Designing a minibinder against a HEPN-like nuclease

The starting design is a 67-residue minibinder that lays two helices against a MAE_28990/MAE_18760 family HEPN-like nuclease from Cyanophyceae. No experiments stand behind the structures or binding outcomes described here; all are computed predictions.

Target sequence: MSIQTLEDLNKTLATDIAWRKKALSEIKTLIELKNVSPQRHNVCIRSGICILYAHWEGFVKLTGNSYVEYIRTKRLRYGQLSSNIG

Starting design: QAEEVRLRFDREVDRLMDAIARIAREALKDHDDKKRREKVSDIVDDFETYMENFKAILQEMAEEADD

This is the structural model for those sequences.
Amino acid sequence: MSIQTLEDLNKTLATDIAWRKKALSEIKTLIELKNVSPQRHNVCIRSGICILYAHWEGFVKLTGNSYVEYIRTKRLRYGQLSSNIG
Amino acid sequence: QAEEVRLRFDREVDRLMDAIARIAREALKDHDDKKRREKVSDIVDDFETYMENFKAILQEMAEEADD
């Protein structure tokens, strides 16, 4: 998707952060579960850590790609304005 | 210019990700379940804060590029 304005960039990031915050809340719930066996609790902790790492990687990639796309789109807009041939 | 900013951004993010990953791995090796749980919960809280801070920094960088 094209990210053309600062508002587009902000909305893209805010939307992803909101989604990830909800997912992180689920991870906290998972690792704080009560009335589970020690073995099941260990699986929950390990799974939570893996999911957390994946979210960090995904967020970093989204933010980096979103910023670069904004810069690329901005450069294209300036190029269109300055490429008057007529 | 966009490529340079992208590379610097990736580098800083990789450093933070490595630090978080190390702490997470240490939590997995901790024999005390209570300490392990606390370390993971703390990392989750830190991660939420990092996301908001990164967004703010990225917005500032984008605003500077607009000038």
């Amino acid at each position: 998707m094209s990210i053309q304005t600062l508002e587009d960039l902000n909305k893209t990031l805010a939307t992803d952060i909101a989604w990830r915050k909800k997912a992180l809340s689920e991870i906290k719930t998972l690792i704080e579960l009560k009335n589970v066996s020690p073995q099941r609790h260990n699986v929950c902790i390990r799974s939570g850590i893996c999911i957390l790492y994946a979210h960090w990687e995904g967020f970093v990639k989204l933010t980096g790609n979103s910023y670069v796309e904004y810069i690329r789109t901005k450069r294209l807009r300036y190029g269109q304005l300055s490429s008057n041939i007529g | 210019q966009a490529e340079e900013v992208r590379l610097r951004f990736d580098r800083e993010v990789d450093r933070l990700m490595d630090a978080i990953a190390r702490i997470a791995r240490e939590a997995l090796k901790d024999h005390d379940d209570k300490k392990r749980r606390e370390k993971v919960s703390d990392i989750v809280d830190d991660f939420e804060t990092y996301m908001e801070n990164f967004k703010a920094i990225l917005q500032e960088m984008a605003e500077e590029a607009d000038d």

The binder's first helix rests on target residues including I49, Y53 and W56. Its second helix supplies most of the interface, with V40, V44, F47, M51, F54 and L58 forming a nonpolar stripe. Alongside, binder D45, E52 and D66 make salt bridges to target K28, K21 and K74, respectively. Each variant is built on the best design so far, called the working design, and compared with it. Substitutions always refer to the binder.

1. The first variant is D33→G + S41→Q + E52→K + D66→E. Binder D33 has no stable contact, S41 grazes the target, and E52 and D66 pair with target K21 and K74. With these substitutions, predicted binding suffers. No reliable bound arrangement emerges. Placing lysine opposite target K21 may turn attraction into repulsion, but the four effects cannot be separated.

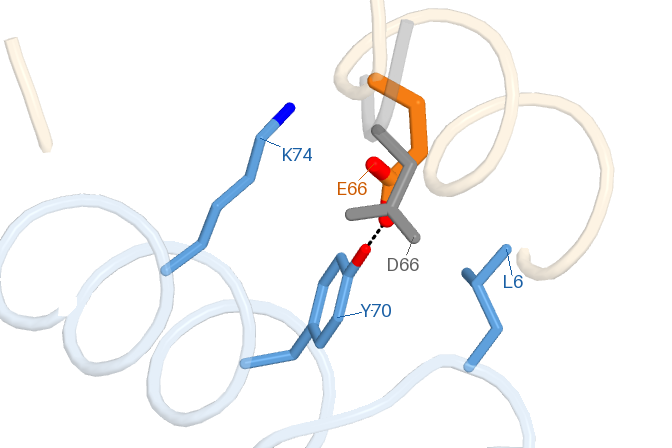
D66→E beside target L6, Y70 and K74, with the old side chain gray, the new one orange and target residues blue. Throughout, dashed lines are the polar contacts of just the one model drawn; some don't hold up in repeat predictions, and the text doesn't count them.

2. In R6→Y + V40→E, the original arginine has no lasting partner, while the valine sits against target I31, I45 and I49. Under this pair, modelled binding is worse. The binder cannot be placed with confidence, plausibly because a carboxylate among isoleucines gives up water without gaining a polar partner.

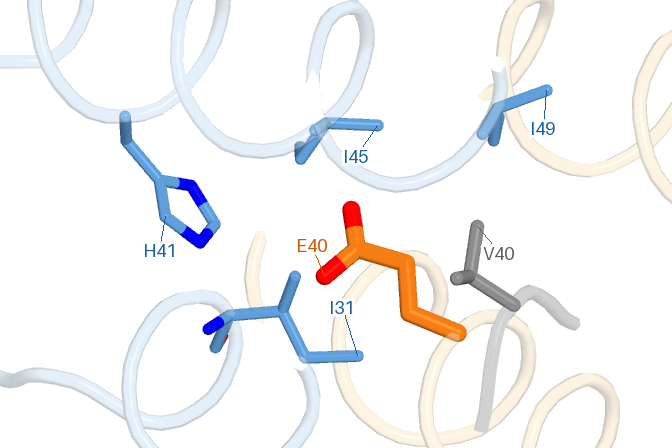
V40→E with target I31, H41, I45 and I49.

3. D66→Q neutralizes an aspartate that hydrogen-bonds to target Y70 and pairs with target K74. Carrying it, the binder is expected to attach about as firmly as before, and the starting design stays. Glutamine trades both interactions for contact with target L6, suggesting that these polar links near the binder's end are replaceable.

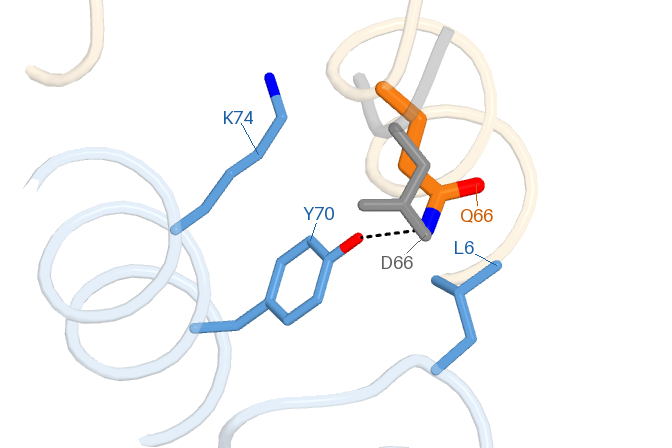
D66→Q with target L6, Y70 and K74.

4. I20→H + A21→F + M61→Y + A62→L alters both helices. The first two old residues touch target W56 and Y53, respectively; the others share target Y67, with binder A62 also meeting target Y70. Relative to the working design, predicted binding deteriorates. Binder F21 and L62 keep their positions' partners, with L62 adding target L6, but binder H20 and Y61 make no persistent contact. Lost packing against aromatic rings may be the cost.

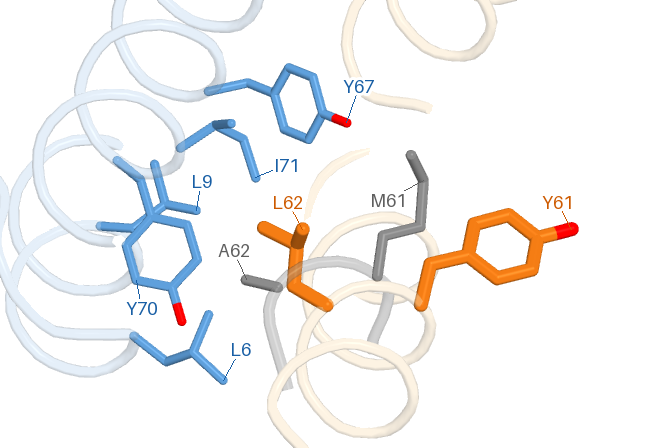
A62→L + M61→Y with target L6, L9, Y67, Y70 and I71.

5. M17→W + I20→L replaces two residues that lean on target W56. The resulting binder is predicted to be about as tight as the working design and is not adopted. Both new side chains touch target Y53 as well as W56. This patch seems to tolerate other hydrophobic shapes without necessarily rewarding extra contact.

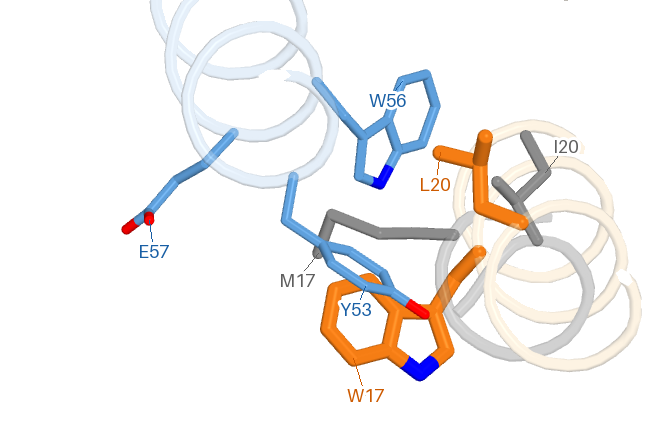
M17→W + I20→L with target Y53, W56 and E57.

6. In V44→F + Q59→I, the valine lies against target L24, K28 and L52, and the glutamine against target N10. This variant's predicted affinity rises, and it becomes the working design. Binder F44 additionally reaches target I27, I31 and G48, and binder I59 adds target L9, although binder V40 loses some packing. The ring may fill space that valine left open, but either substitution could supply the gain.

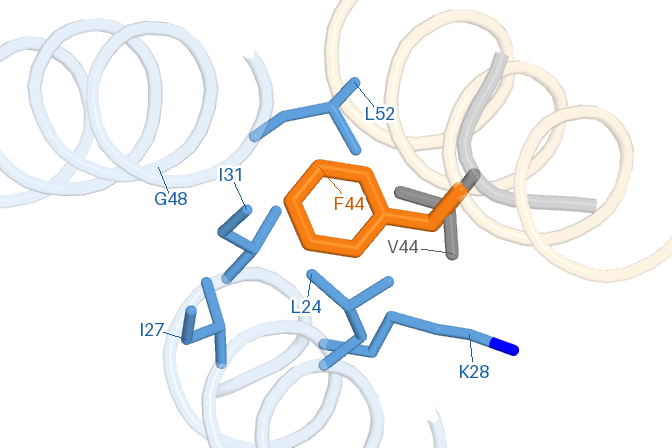
V44→F with target L24, I27, K28, I31, G48 and L52.

7. E52→D shortens a side chain that lies along target I17 and K21 and forms a salt bridge with the latter. As for predicted binding, it is essentially unaffected, so glutamate stays. Aspartate keeps the bridge but loses the packing, which suggests that this packing contributes little.

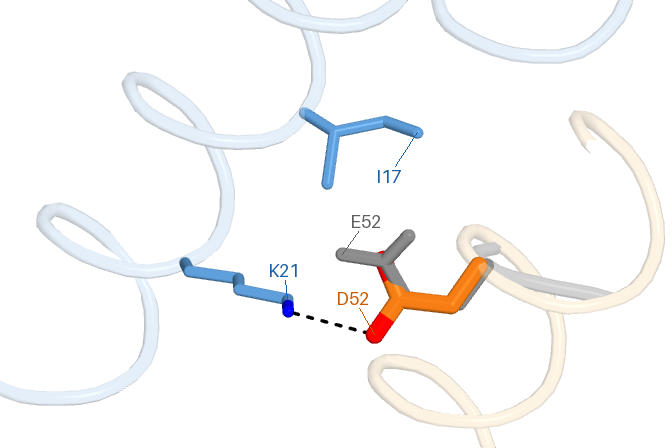
E52→D with target I17 and K21.

8. E48→M puts a flexible nonpolar chain in place of a glutamate resting on target K21. Under this substitution, computed binding is about the same, and the working design stands. Methionine touches target K21, L24 and S25, while binder E52 loses target I17. The broader contact brings no evident net benefit.

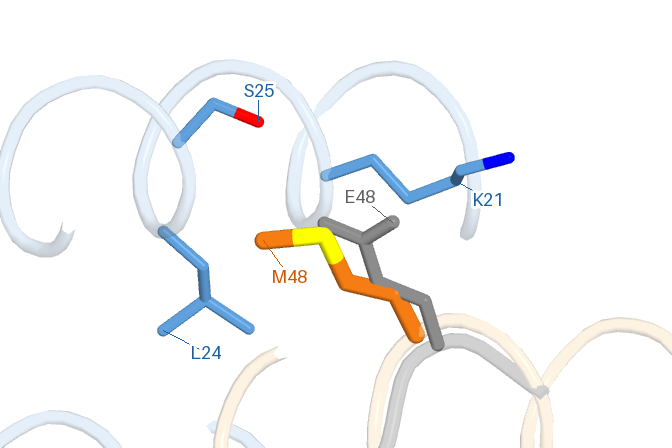
E48→M with target K21, L24 and S25.

9. I43→V trims one carbon from a residue in contact with target L52. Carrying it, the binder is predicted to hold with roughly equal firmness, and isoleucine is retained. Valine only brushes target L52, so close packing from this position appears dispensable.

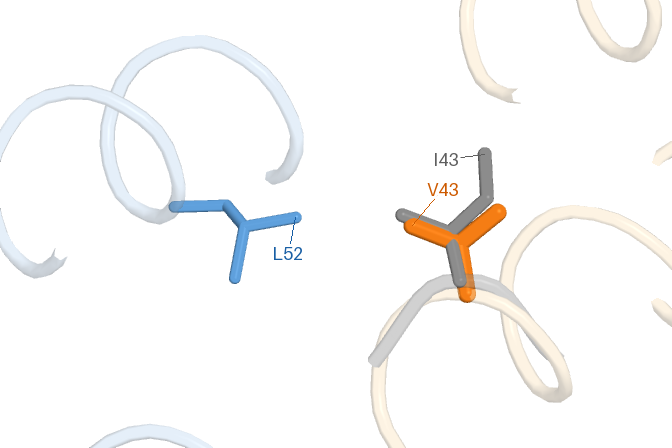
I43→V with target L52.

10. Next comes V13→I + L28→E + M51→K + K55→A. Binder V13 grazes target W56, and binder L28 meets target R46 and I49. The methionine sits among target I17, R20 and F59, while the lysine hydrogen-bonds to target N10 and lies along L13, A14 and I17. Against the working design, predicted binding deteriorates sharply. No trustworthy complex is obtained. A positive charge beside target R20 and removal of the long lysine side chain are both plausible causes, though neither is tested alone.

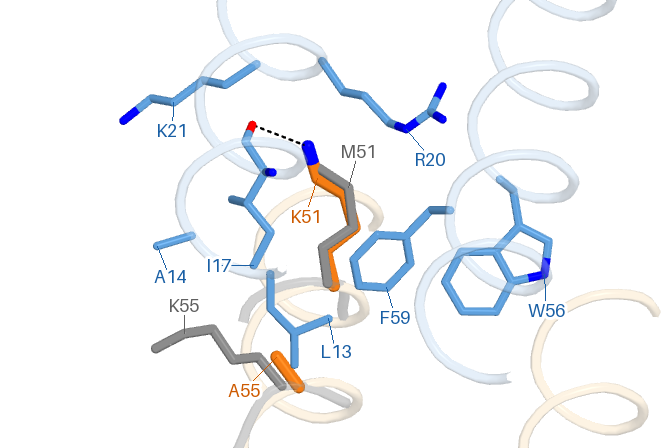
M51→K + K55→A with target L13, A14, I17, R20, K21, W56 and F59.

11. M17→E + E52→Y changes a methionine on target W56 and the glutamate on target I17 and K21. The result is modelled as about as tight a binder as the working design, which remains in place. Binder E17 still touches target W56 and hydrogen-bonds to Y53, but lies near the like charge of target E57. Binder Y52 keeps only target I17. Gains and losses may cancel, or the lost salt bridge may matter little.

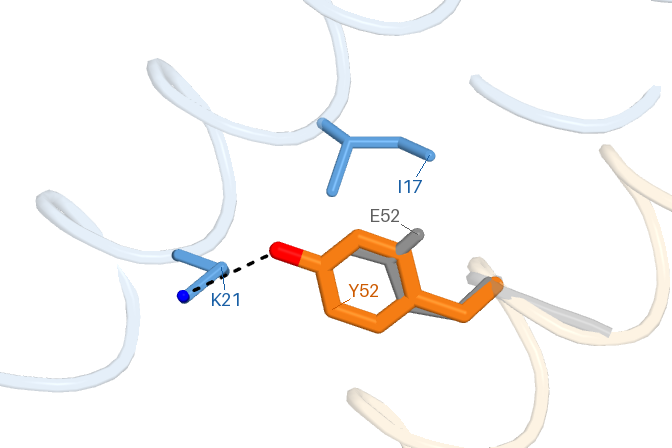
E52→Y with target I17 and K21.

12. F44→L + F54→L exchanges two rings for leucines. The first occupies the pocket formed by target L24, I27, K28, I31, G48 and L52; the second touches target F59. The variant's computed affinity climbs above that of the working design, and both substitutions are kept. Binder L44 retains only target L24 and K28, while binder L54 adds target W56, and the first helix gains contacts with target L52 and Y53. Better seating of that helix may outweigh the emptier pocket.

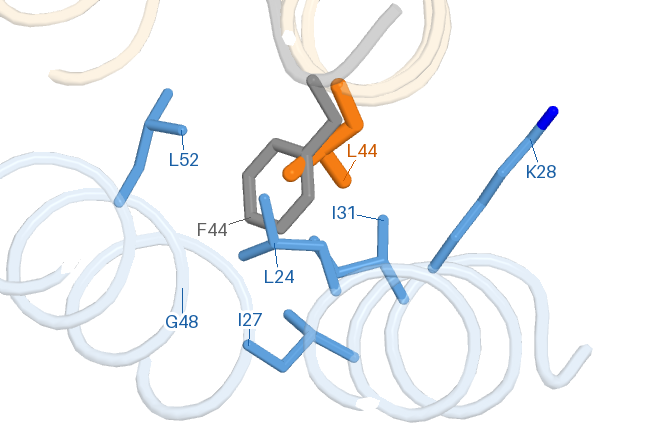
F44→L with target L24, I27, K28, I31, G48 and L52.

13. In L28→K + L54→R + D66→G, the first leucine touches target R46, the second target W56 and F59, and the aspartate target Y70 and K74. With this combination, predicted binding suffers. Binder K28 sits near the like charge of target R46. Binder R54 hydrogen-bonds to target T63 and the V60 backbone but leaves W56, and glycine offers only a backbone hydrogen bond to target K74. Repulsion and lost packing may outweigh the new bonds.

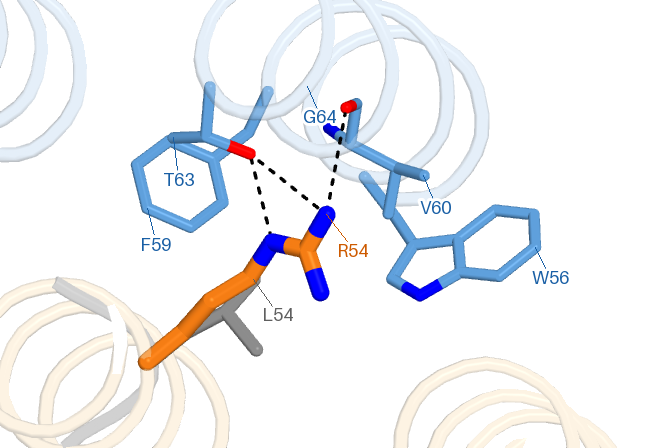
L54→R with target W56, F59, V60, T63 and G64.

14. E48→M returns, now with leucines at binder positions 44 and 54, and with the glutamate both touching and salt-bridging target K21. Under this substitution, modelled binding is better, and methionine joins the working design. It contacts target K21 and L24, while binder E52 takes over the salt bridge. The contrast with variant 8 shows that context matters: perhaps covering target L24 is worth more beside the smaller binder L44.

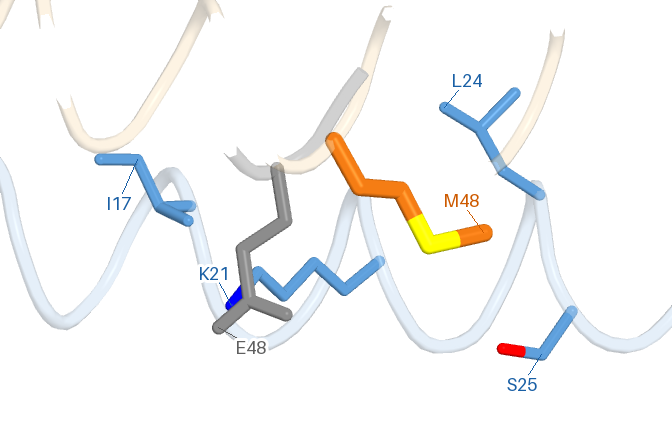
E48→M with target I17, K21, L24 and S25.

15. L16→M + I23→A + E63→K changes residues touching target W56, I49 and L6, respectively. Carrying all three, the binder is expected to attach more firmly, and they are carried forward. Each keeps its partner, while the backbones of binder A27 and K29 gain hydrogen bonds to target R46. The smaller alanine might let the helix settle closer, though its share is not isolated.

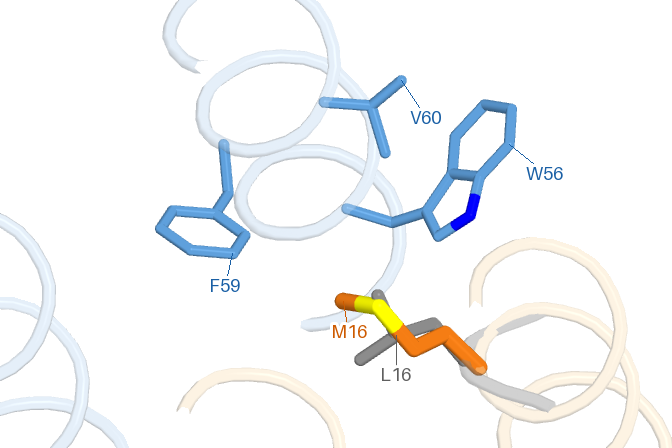
L16→M with target W56, F59 and V60.

16. Consider M17→L + I20→V + D33→R + L44→F. The methionine and isoleucine share target Y53 and W56, with the latter also on target L52. The aspartate has no regular partner, and the leucine meets target I27, K28 and L52. Relative to the working design, predicted binding improves, and all four are kept. Binder F44 fills its pocket again, and binder R33 touches target H41 and hydrogen-bonds to the backbone of target loop residue V36. These gains may outweigh binder V20 leaving target W56 and the loss of the bonds to target R46.

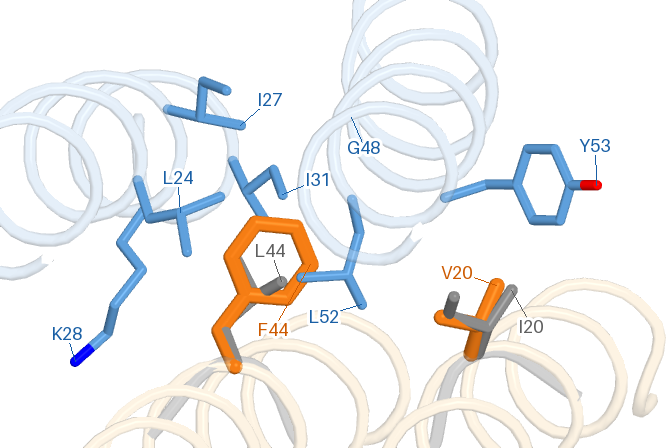
L44→F + I20→V with target L24, I27, K28, I31, G48, L52 and Y53.

17. F44→L + A62→Y changes that pocket-filling ring and an alanine facing target Y70. This variant is predicted to be a far looser binder than the working design. Leucine keeps only target K28 and L52, while tyrosine contacts target L6, L9, S66 and Y70 and hydrogen-bonds to the S66 backbone. Since leucine was acceptable in variant 12, lost pocket contact is an incomplete explanation; the bulky tyrosine or the changed surroundings may matter.

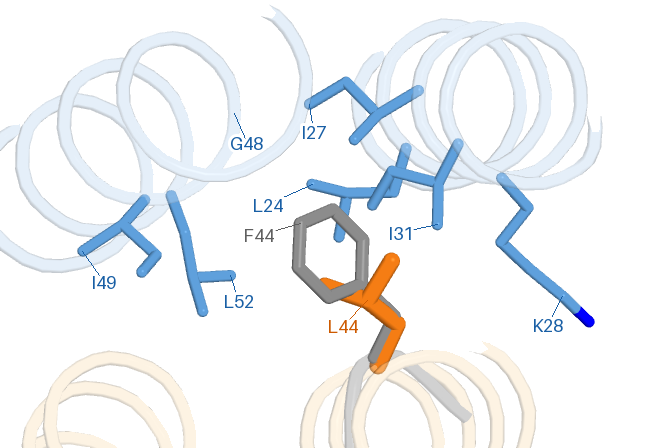
F44→L with target L24, I27, K28, I31, G48, I49 and L52.

18. A23→L + M48→W enlarges an alanine on target I49 and a methionine on target K21 and L24. The variant's predicted affinity sinks below that of the working design. Leucine keeps target I49, but tryptophan misses target L24, and binder E52 loses its packing against target I17 and K21. The rigid ring may fit less well than a flexible chain, though the leucine could also contribute.

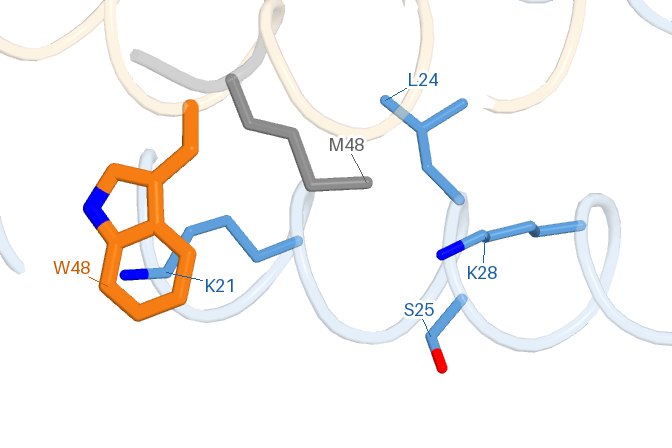
M48→W with target K21, L24, S25 and K28.

The best design overall is variant 16, which has a confidently modelled interface and is predicted to bind far better than the start. It carries L16→M + M17→L + I20→V + I23→A + D33→R + V44→F + E48→M + F54→L + Q59→I + E63→K.

Final design: QAEEVRLRFDREVDRMLDAVARAAREALKDHDRKKRREKVSDIFDDFMTYMENLKAILIEMAKEADD

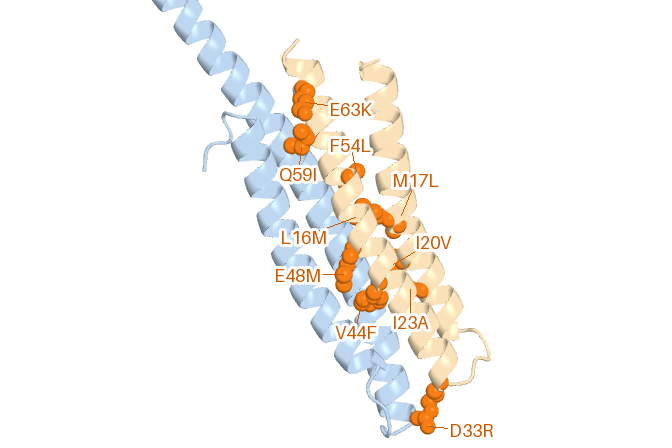
The whole final complex, with the target pale blue, the binder pale orange and side chains that differ from the start as orange spheres.

The predictions favor a continuous nonpolar stripe along the binder's second helix: V40, F44, F47, M48, M51, L54, L58 and I59. Position 44 takes phenylalanine in the best design, filling the pocket between target L24, I31 and L52, although leucine serves in some settings. Methionine at 48 is the only substitution shown to help by itself, and only in one of its two settings. Binder F47 and L58 are never varied, so their importance is inferred from contacts. On the first helix, the favored design has moderate-sized hydrophobic residues at 16, 17 and 20 against target Y53 and W56, and a small one at 23.

Around this core, the favored design uses long basic side chains, binder R33 and K55, to hydrogen-bond to target V36 and N10. It keeps acids opposite target K21, K28 and K74, although the bridges from binder positions 52 and 66 appear replaceable. The predictions disfavor combinations that put charge at binder positions 40, 51 or 54, lysine opposite target K21 or R46, histidine at binder position 20, or much more bulk at 48 or 62. Each of those warnings comes from substitutions made together, so it marks a suspect rather than a proven cause.